Design review of an antibody Fv against mouse alpha-1 syntrophin

The target is the PDZ domain of mouse alpha-1 syntrophin, an adaptor protein associated with dystrophin. Structures are modelled, and whether an edit helps, harms or spares binding is decided by calculation rather than measurement.

Target sequence: GSLQRRRVTVRKADAGGLGISIKGGRENKMPILISKIFKGLAADQTEALFVGDAILSVNGEDLSSATHDEAVQALKKTGKEVVLEVKYMK

Starting Fv: VH: EVQLVESGGGLVQPGGSLRLSCAASGFLSRFNFLHWVRQSPGKGLEWVARILLAKGKTRYADSVKGRFTISADTSKNTAYLQMNSLRAEDTAIYYCSRDDHYQTGLMAYWGQGTLVTVSS VL: DIQMTQSPILLSASVGDRVTITCRASQDIISMLAWYQQRTNGSPRLLIYSASELQSGVPSRFSGSRSGTDFTLTISSLQPEDEADYYCQQYYTVPYTFGAGTKVEIK

Here is the predicted structure of the unmutated complex.
Amino acid sequence: GSLQRRRVTVRKADAGGLGISIKGGRENKMPILISKIFKGLAADQTEALFVGDAILSVNGEDLSSATHDEAVQALKKTGKEVVLEVKYMK
Amino acid sequence: EVQLVESGGGLVQPGGSLRLSCAASGFLSRFNFLHWVRQSPGKGLEWVARILLAKGKTRYADSVKGRFTISADTSKNTAYLQMNSLRAEDTAIYYCSRDDHYQTGLMAYWGQGTLVTVSS
Amino acid sequence: DIQMTQSPILLSASVGDRVTITCRASQDIISMLAWYQQRTNGSPRLLIYSASELQSGVPSRFSGSRSGTDFTLTISSLQPEDEADYYCQQYYTVPYTFGAGTKVEIK
């Protein structure tokens, strides 16, 4: 079913970031999870990301053991092309 | 192994209708996209439509918008292309394709194609 | 719509030659570019995705590169089974568009 890793390329627009909220992190003994996808923004435009997706890496940088702050920083550093590796955890 | 098998092509008069099927075998996730792509000697390869299996969200090329409908039945691992108001320029081999990396628009697997001929 | 311009239209080469096919996008598509091979009477087959990533099961003699909006498919040592049509495709935005193709012939 839904346990495979997926690779989603997000086109980061000039206005705003990726258009997601995340929760979790190593300090919470949770993976980094997409908690919200904002309508009409970059992540939503892919039509390939879902609330409940764990973000396993961003542009090759492993987030499987990241704290929440580390994940936020890794996502903020990205340029126009953001390659997310995700896995649906629900 | 992923396999896609198209069917339903044939000869149809202008203004007619035809329904194509794409039977998928192997693993098919609700996160996959299925596409229809057509190929003709004059126009080469032309993307026609896609559907996201999880949500049924669809997109169409302008040349077919309003006339063609892509749909899917995930319980049967099958996608469909309902083609209405067919025109001579719709004559082509129609391929079904699927992503491998869950990237929107990437066509990793292709079927063998089914020929649609629109002629009087 | 994003236009994909391929060159050359026809390429004739010998077994063992290094073959280069180019594709130019009419606007920035970042790296969202794929290359396909289609042999006579066959279906398209994905060779390269993300401009330079080799698809599983594709021989390592195939490679892709990007410089701005210019993309290149290279076959490092042409083999008889590489005689085919080659197409680039952008998947940056709908409608997804293909180049007109490059026919590679073995002379």
């Amino acid at each position: 079913g839904s346990l495979q890793r997926r690779r989603v390329t997000v086109r980061k627009a000039d206005a705003g970031g990726l258009g997601i909220s995340i929760k979790g992190g190593r300090e919470n003994k949770m993976p980094i999870l997409i908690s919200k996808i904002f309508k009409g923004l970059a992540a939503d435009q892919t039509e390939a990301l879902f609330v409940g997706d764990a973000i396993l890496s961003v542009n090759g940088e492993d987030l499987s053991s990241a704290t929440h702050d580390e994940a936020v920083q890794a996502l903020k550093k990205t340029g126009k092309e953001v390659v997310l590796e995700v896995k649906y955890m629900k | 192994e992923v396999q896609l098998v198209e069917s339903g092509g044939g000869l149809v008069q202008p203004g007619g209708s035809l329904r194509l099927s794409c039977a998928a075998s192997g693993f098919l996730s609700r996160f996959n996209f299925l596409h229809w792509v057509r190929q003709s000697p004059g126009k080469g390869l032309e993307w026609v439509a896609r559907i996201l299996l999880a949500k049924g969200k669809t997109r169409y090329a302008d040349s077919v918008k309003g006339r063609f409908t892509i749909s899917a039945d995930t319980s049967k691992n099958t996608a469909y292309l309902q083609m209405n108001s067919l025109r001579a320029e719709d004559t082509a081999i129609y391929y079904c394709s699927r992503d491998d990396h869950y990237q929107t628009g990437l066509m990793a697997y292709w079927g063998q194609g089914t020929l649609v001929t629109v002629s009087s | 719509d994003i236009q994909m311009t391929q060159s050359p239209i026809l390429l004739s080469a010998s077994v063992g030659d290094r073959v280069t096919i180019t594709c130019r996008a009419s606007q920035d598509i970042i790296s969202m570019l794929a290359w396909y091979q289609q042999r006579t009477n066959g279906s398209p087959r994905l060779l390269i995705y993300s401009a330079s990533e080799l698809q599983s099961g594709v021989p390592s003699r195939f490679s892709g590169s990007r410089s701005g909006t210019d993309f290149t498919l290279t076959i490092s040592s042409l083999q008889p089974e590489d005689e085919a049509d080659y197409y680039c495709q952008q998947y940056y935005t709908v409608p997804y568009t293909f180049g007109a193709g490059t026919k590679v012939e073995i002379k």

The site spans the target's Arg6 to Arg11 strand, strand residues Glu81, Glu85 and Tyr88, and a helix end leading into the Glu47 to Phe50 loop, with Arg5 and Lys80 in nearby loops. Numbering is sequential along each chain, not by an antibody scheme. Binder residues carry VH or VL, and unmarked residues belong to the target. Each step edits the incumbent, the best design so far.

The first step is VH p.Leu28Asp, at a CDR-H1 position with no steady hold on the target. The variant's predicted affinity, set against the incumbent, comes out far behind. No reliable pose emerges, and the contacts do not explain the loss.

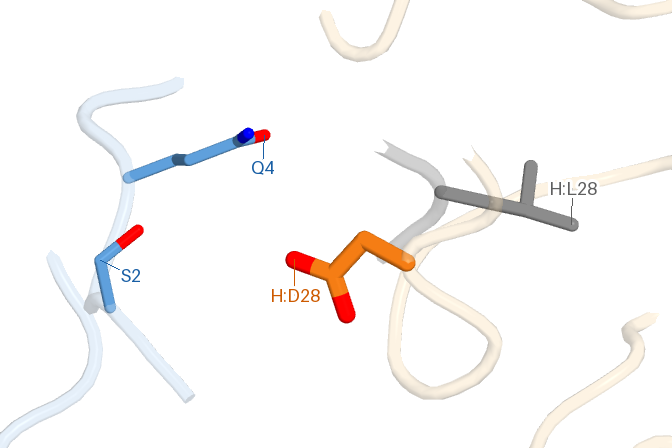
VH p.Leu28Asp with Ser2 and Gln4, showing the old side chain in gray, the new one in orange and target residues in blue. These views use one predicted model apiece and draw its polar contacts as dashes; a bond that most other predictions lack is treated as absent in the text.

VH p.Leu52Gln replaces a CDR-H2 leucine that only grazes Glu47 and Phe50. With this edit, affinity for the target will probably increase. VH Gln52 hydrogen-bonds to the backbone of Glu47, so the amide seems to use a polar partner that leucine cannot. The edit is carried forward.

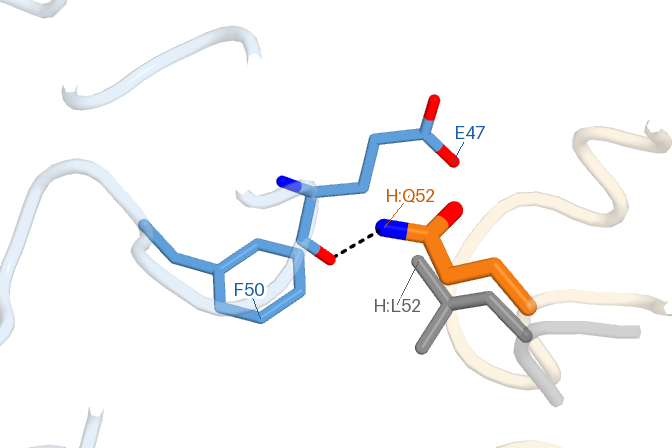
VH p.Leu52Gln with Glu47 and Phe50.

The next step is VL p.Ile30Thr/p.Ser50Glu. VL Ile30, in CDR-L1, rests against Glu81, while VL Ser50, in CDR-L2, has no lasting contact. With the pair introduced, predicted affinity falls sharply. The complex has no dependable pose. Lost hydrophobic packing or the added charge could be responsible, and this step cannot separate them.

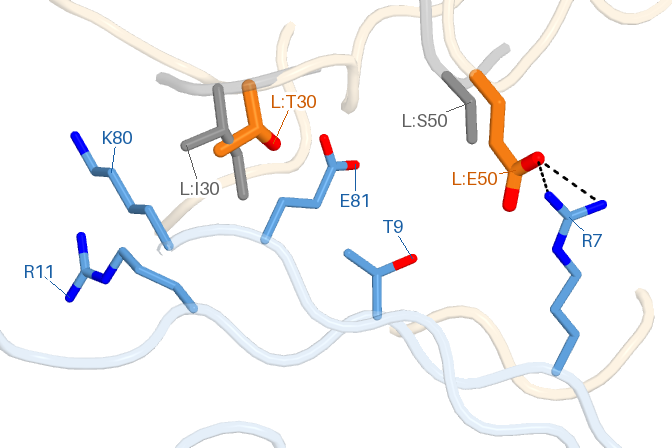
VL p.Ile30Thr/p.Ser50Glu with Arg7, Thr9, Arg11, Lys80 and Glu81.

VH p.Leu28Asp returns, now alongside VH Gln52, and the leucine still makes no regular contact. Against the incumbent, it likely loses on binding. VH Asp28 just brushes Gln4, and the VH Gln52 bond to Glu47 disappears. Since the edit fares poorly in both backgrounds, the leucine may support the shape of its loop.

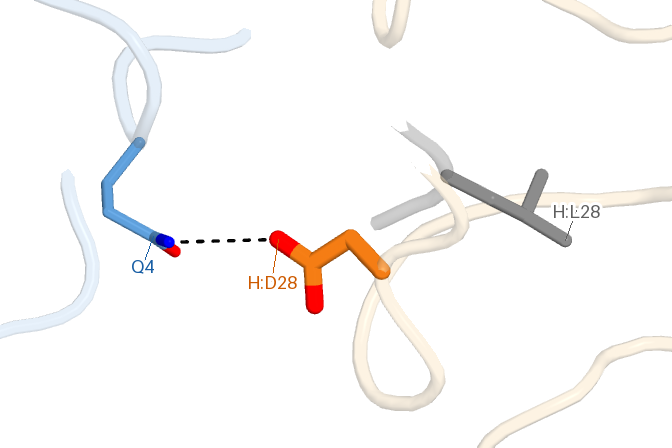
VH p.Leu28Asp with Gln4.

VH p.Phe31Glu/VL p.Thr93Trp changes both chains. VH Phe31, in CDR-H1, lies against Arg6, Phe50 and Tyr88, and VL Thr93, in CDR-L3, hydrogen-bonds to Arg11. The pair is expected to weaken the complex greatly. No trustworthy pose remains. Glutamate is a poor match for an aromatic patch, and tryptophan puts a bulky ring in place of a hydroxyl, so either could be the cause.

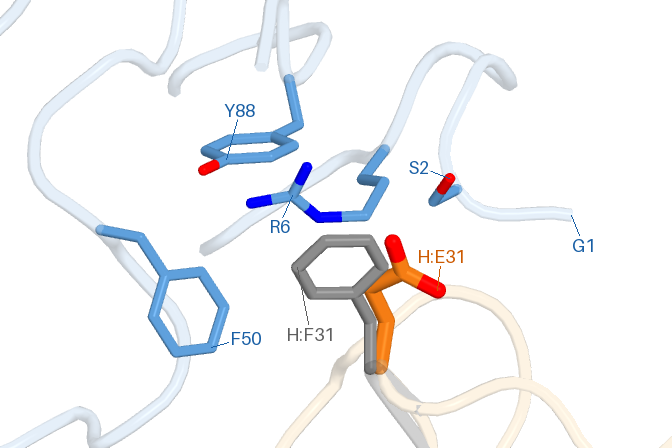
VH p.Phe31Glu with Arg6, Phe50 and Tyr88.

VL p.Ile30Gln alters only the isoleucine resting on Glu81. Next to the incumbent, the variant is predicted to bind far worse. It settles into no clear pose, which suggests that a flexible polar side chain cannot replace aliphatic packing here, even among charged target residues.

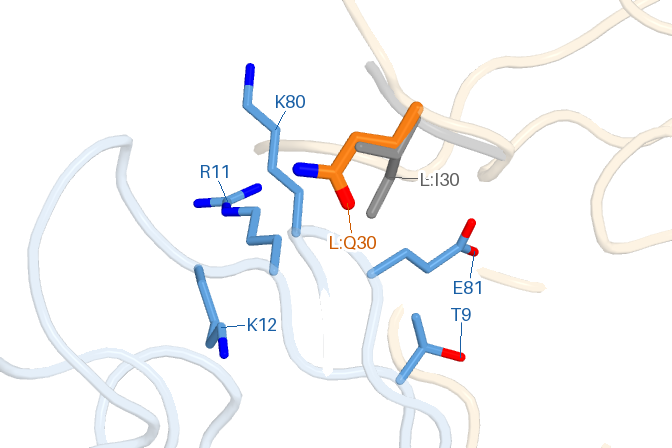
VL p.Ile30Gln with Arg11, Lys80 and Glu81.

VH p.Phe33Asn removes a CDR-H1 ring that covers Glu47 and Ala48. Its computed affinity comes out behind the incumbent's. VH Asn33 hardly reaches Glu47, and VL Met32 loses its contact with Arg11. The smaller side chain probably leaves unfilled the space that the ring occupies against the target loop.

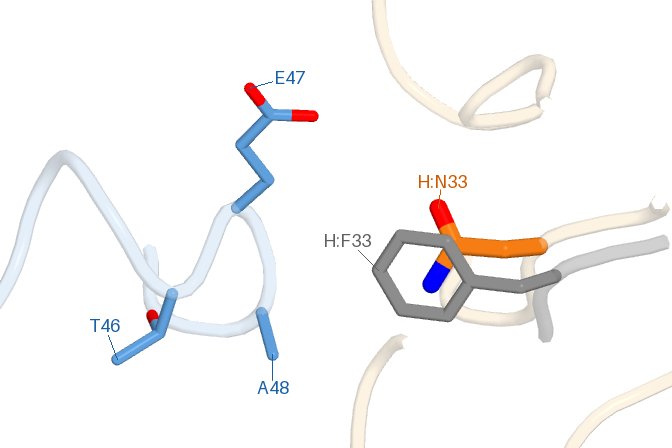
VH p.Phe33Asn with Thr46, Glu47 and Ala48.

VL p.Ser31Glu replaces a CDR-L1 serine that hydrogen-bonds to Glu81 through both backbone and side chain. With this edit, affinity will probably decrease steeply. The model finds no convincing pose. A likely reason is that a small hydrogen-bond donor gives way to a longer acid, which would repel Glu81.

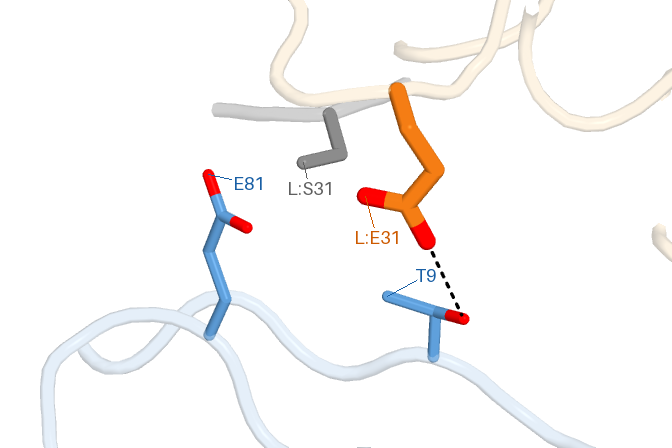
VL p.Ser31Glu with Thr9 and Glu81.

VH p.Gly105Gln adds a side chain at a CDR-H3 position that has no consistent target contact. With it introduced, predicted affinity rises substantially. VH Gln105 lies along Val8 and Thr9 and hydrogen-bonds to the Thr9 backbone. VH Tyr102 gains contact with Arg5 and a backbone-to-backbone bond with Arg7, and VH Lys55 bonds to the Leu49 backbone. The bonds from VH Gln52 to Glu47 and from VH Gln103 to Thr9 are lost. The glutamine appears to fill a gap and seat CDR-H3 better along the strand, and it joins the incumbent.

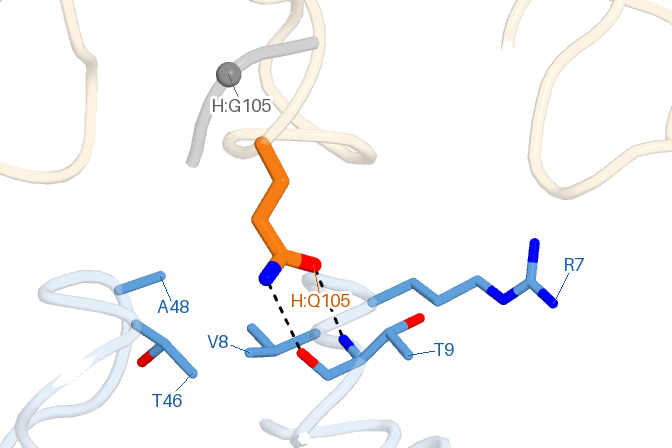
VH p.Gly105Gln with Arg7, Val8 and Thr9, the old binder laid onto the new pose.

VL p.Ile30Val shortens the side chain against Glu81 by one carbon. Against the incumbent, it likely ties on binding. VL Val30 meets both Lys80 and Glu81, while VL Met32 slips off Arg11. A smaller branched aliphatic residue seems sufficient, but the incumbent keeps isoleucine.

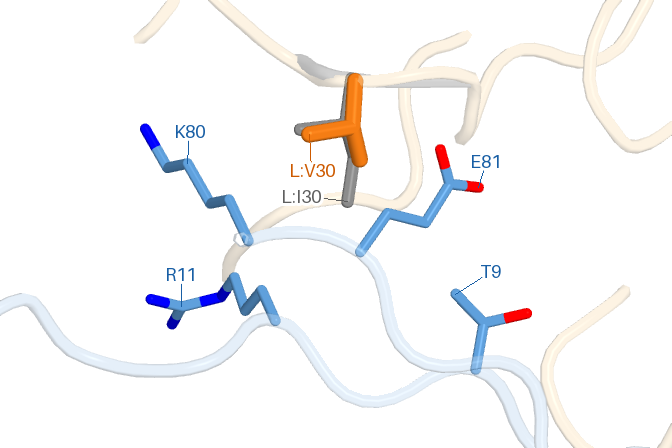
VL p.Ile30Val with Arg11, Lys80 and Glu81.

VH p.Lys55Arg exchanges a CDR-H2 lysine that leans on Phe50 and bonds to the Leu49 backbone. The edit is expected to leave the strength of the complex about unchanged. VH Arg55 keeps those contacts and also bonds to the Glu47 backbone. Either long, basic side chain apparently serves, and the extra bond brings no clear benefit. Lysine stays.

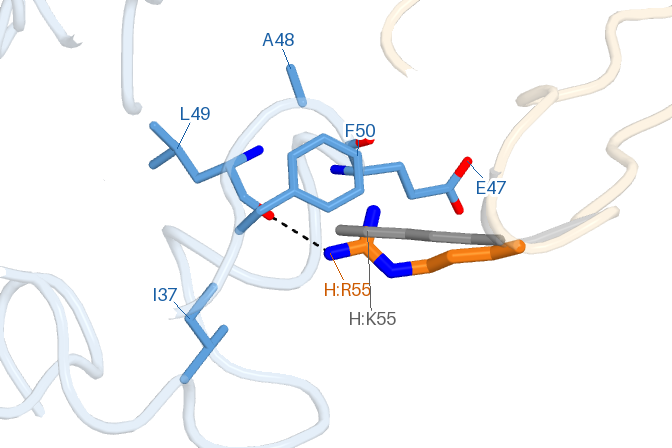
VH p.Lys55Arg with Glu47, Leu49 and Phe50.

VL p.Ile30His puts an imidazole ring where isoleucine meets Glu81. Next to the incumbent, the variant is modelled to bind much worse. VL His30 touches Lys80 and Glu81, and VH Thr104 picks up Arg6, but VH Gln105 loses its hold on Val8 and Thr9. The ring may shift the Fv enough to unseat CDR-H3.

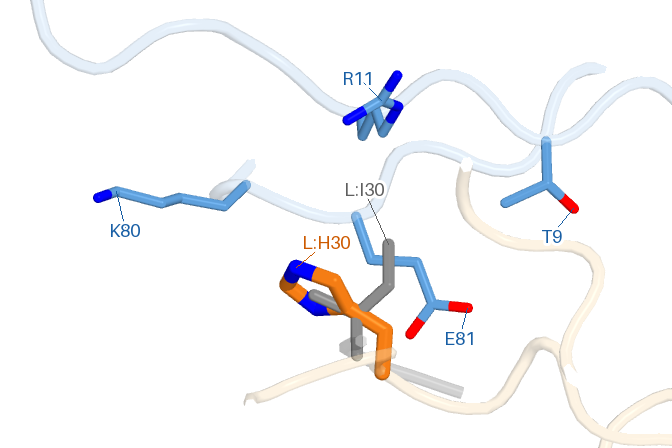
VL p.Ile30His with Thr9, Arg11, Lys80 and Glu81.

VL p.Ile30Leu keeps the size of the residue on Glu81 and moves its branch point. Its predicted affinity comes out about even with the incumbent's. VL Leu30 reaches Arg11, Lys80 and Glu81, while the salt bridge from VL Asp28 to Lys80 drops out. Wider packing may offset that loss. The edit is not adopted.

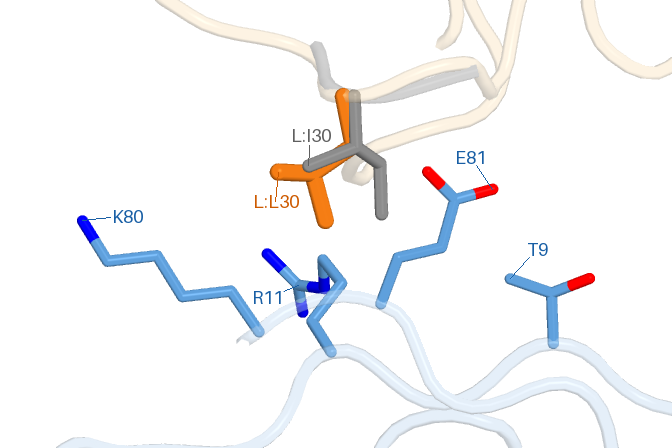
VL p.Ile30Leu with Arg11, Lys80 and Glu81.

VH p.Arg59Pro/VL p.Met32Val replaces a CDR-H2 arginine that forms a salt bridge with Glu47 and a CDR-L1 methionine that lies against Thr9 and Arg11. With both edits, affinity will probably decrease a great deal. No pose is well supported. Proline removes the charge and constrains the backbone, while valine has less reach than methionine, but their separate effects are unknown.

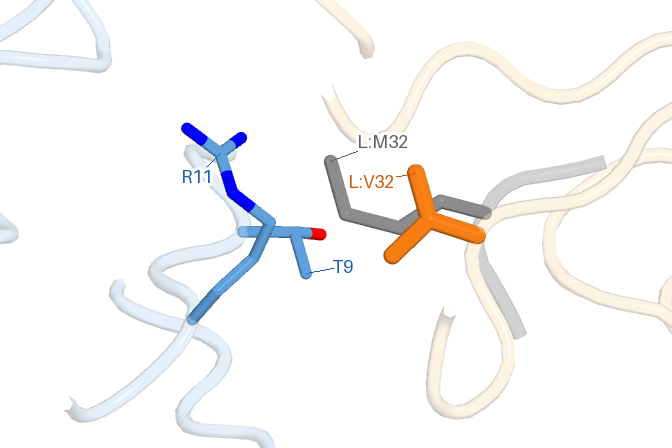
VL p.Met32Val with Thr9 and Arg11.

VL p.Ile30Tyr sets a phenol ring at the Glu81 contact. With it introduced, computed affinity falls heavily. VL Tyr30 meets Lys80 and Glu81, and VH Thr104 gains a backbone-to-backbone bond with Arg7. However, VH Tyr102 loses its packing against Arg6 and Arg7 and its hydrogen bond to Glu85. As with histidine, a ring here seems to disturb CDR-H3 from a distance.

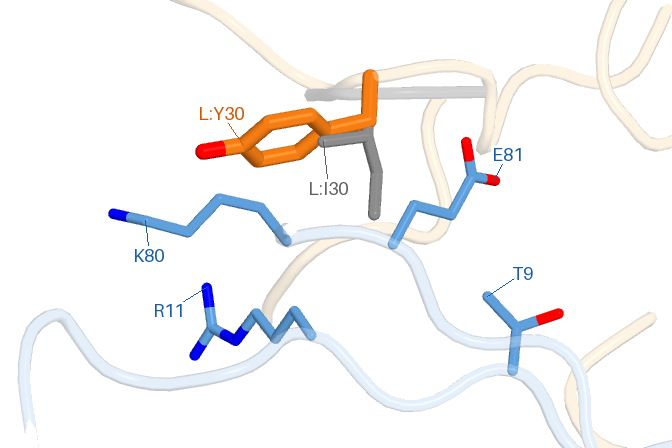
VL p.Ile30Tyr with Arg11, Lys80 and Glu81.

VH p.Thr104Val/VL p.Tyr92Leu changes both third CDRs. VH Thr104 only skims Arg6, Arg7, Val8 and Ala48, while VL Tyr92 rests on Arg11 and bonds to it through its own backbone. Against the incumbent, the pair likely wins on binding. VH Val104 presses against Arg6, and VL Leu92 stays on Arg11 without the hydrogen bond. Arg11 loses VL Met32 but gains contact with VL Ile30 and a bond from the VL Asp28 backbone. VL Glu53 forms a salt bridge with Arg7. Aliphatic side chains may suit the hydrocarbon stems of these arginines, though neither edit can be credited alone. Both are kept.

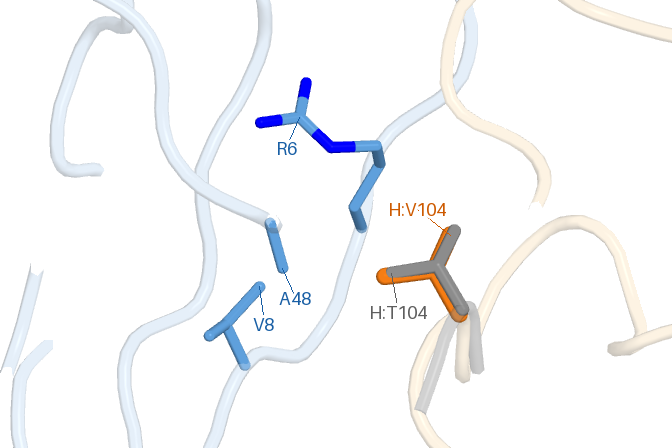
VH p.Thr104Val with Arg6, Val8 and Ala48.

The best design overall carries VH p.Leu52Gln/p.Thr104Val/p.Gly105Gln and VL p.Tyr92Leu. It is predicted to bind far better than the starting Fv, and its interface is modelled with confidence.

Final Fv: VH: EVQLVESGGGLVQPGGSLRLSCAASGFLSRFNFLHWVRQSPGKGLEWVARIQLAKGKTRYADSVKGRFTISADTSKNTAYLQMNSLRAEDTAIYYCSRDDHYQVQLMAYWGQGTLVTVSS VL: DIQMTQSPILLSASVGDRVTITCRASQDIISMLAWYQQRTNGSPRLLIYSASELQSGVPSRFSGSRSGTDFTLTISSLQPEDEADYYCQQYLTVPYTFGAGTKVEIK

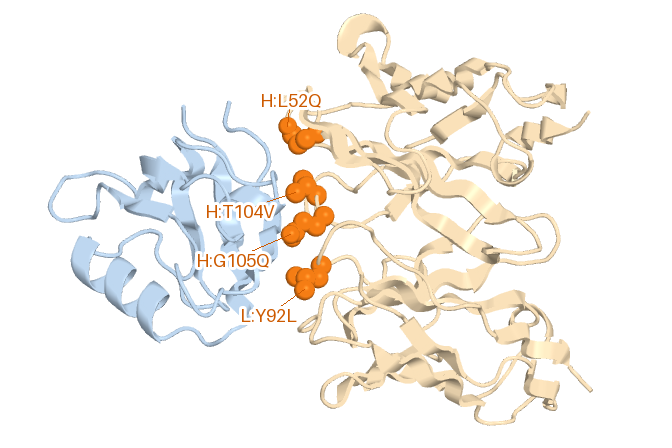
The whole final complex, with the target pale blue, the binder pale orange and the side chains that differ from the start as orange spheres.

The predictions favor a binder that lays CDR-H3 along the target's Arg5 to Thr9 stretch. VH Tyr102 pairs with the Arg7 backbone, and glutamine at VH 105, the largest single gain, reaches the Thr9 backbone. Valine at VH 104 and leucine at VL 92 are favored as a pair, against Arg6 and Arg11.

Around Glu47 to Phe50, the models favor keeping the aromatic rings of VH Phe33 and VH Phe31, with lysine or arginine at VH 55. VH Arg50 and VH Arg59 supply the positive charge for Glu47. The evidence for VH Phe31 and VH Arg59 rests on contacts and paired edits only. Glutamine is preferred to leucine at VH 52, although its hydrogen bond does not persist in the final model.

Near Lys80 and Glu81, the predictions favor isoleucine, valine or leucine at VL 30 and the small donor serine at VL 31, with VL Asp28 facing Lys80 and framework VL Arg66 facing Glu81. They argue against glutamine or rings at VL 30, acids at VL 31 or VH 28, and a small polar residue at VH 33. An added local contact is not enough by itself, and edits that loosen CDR-H3 from the strand are the ones to watch for.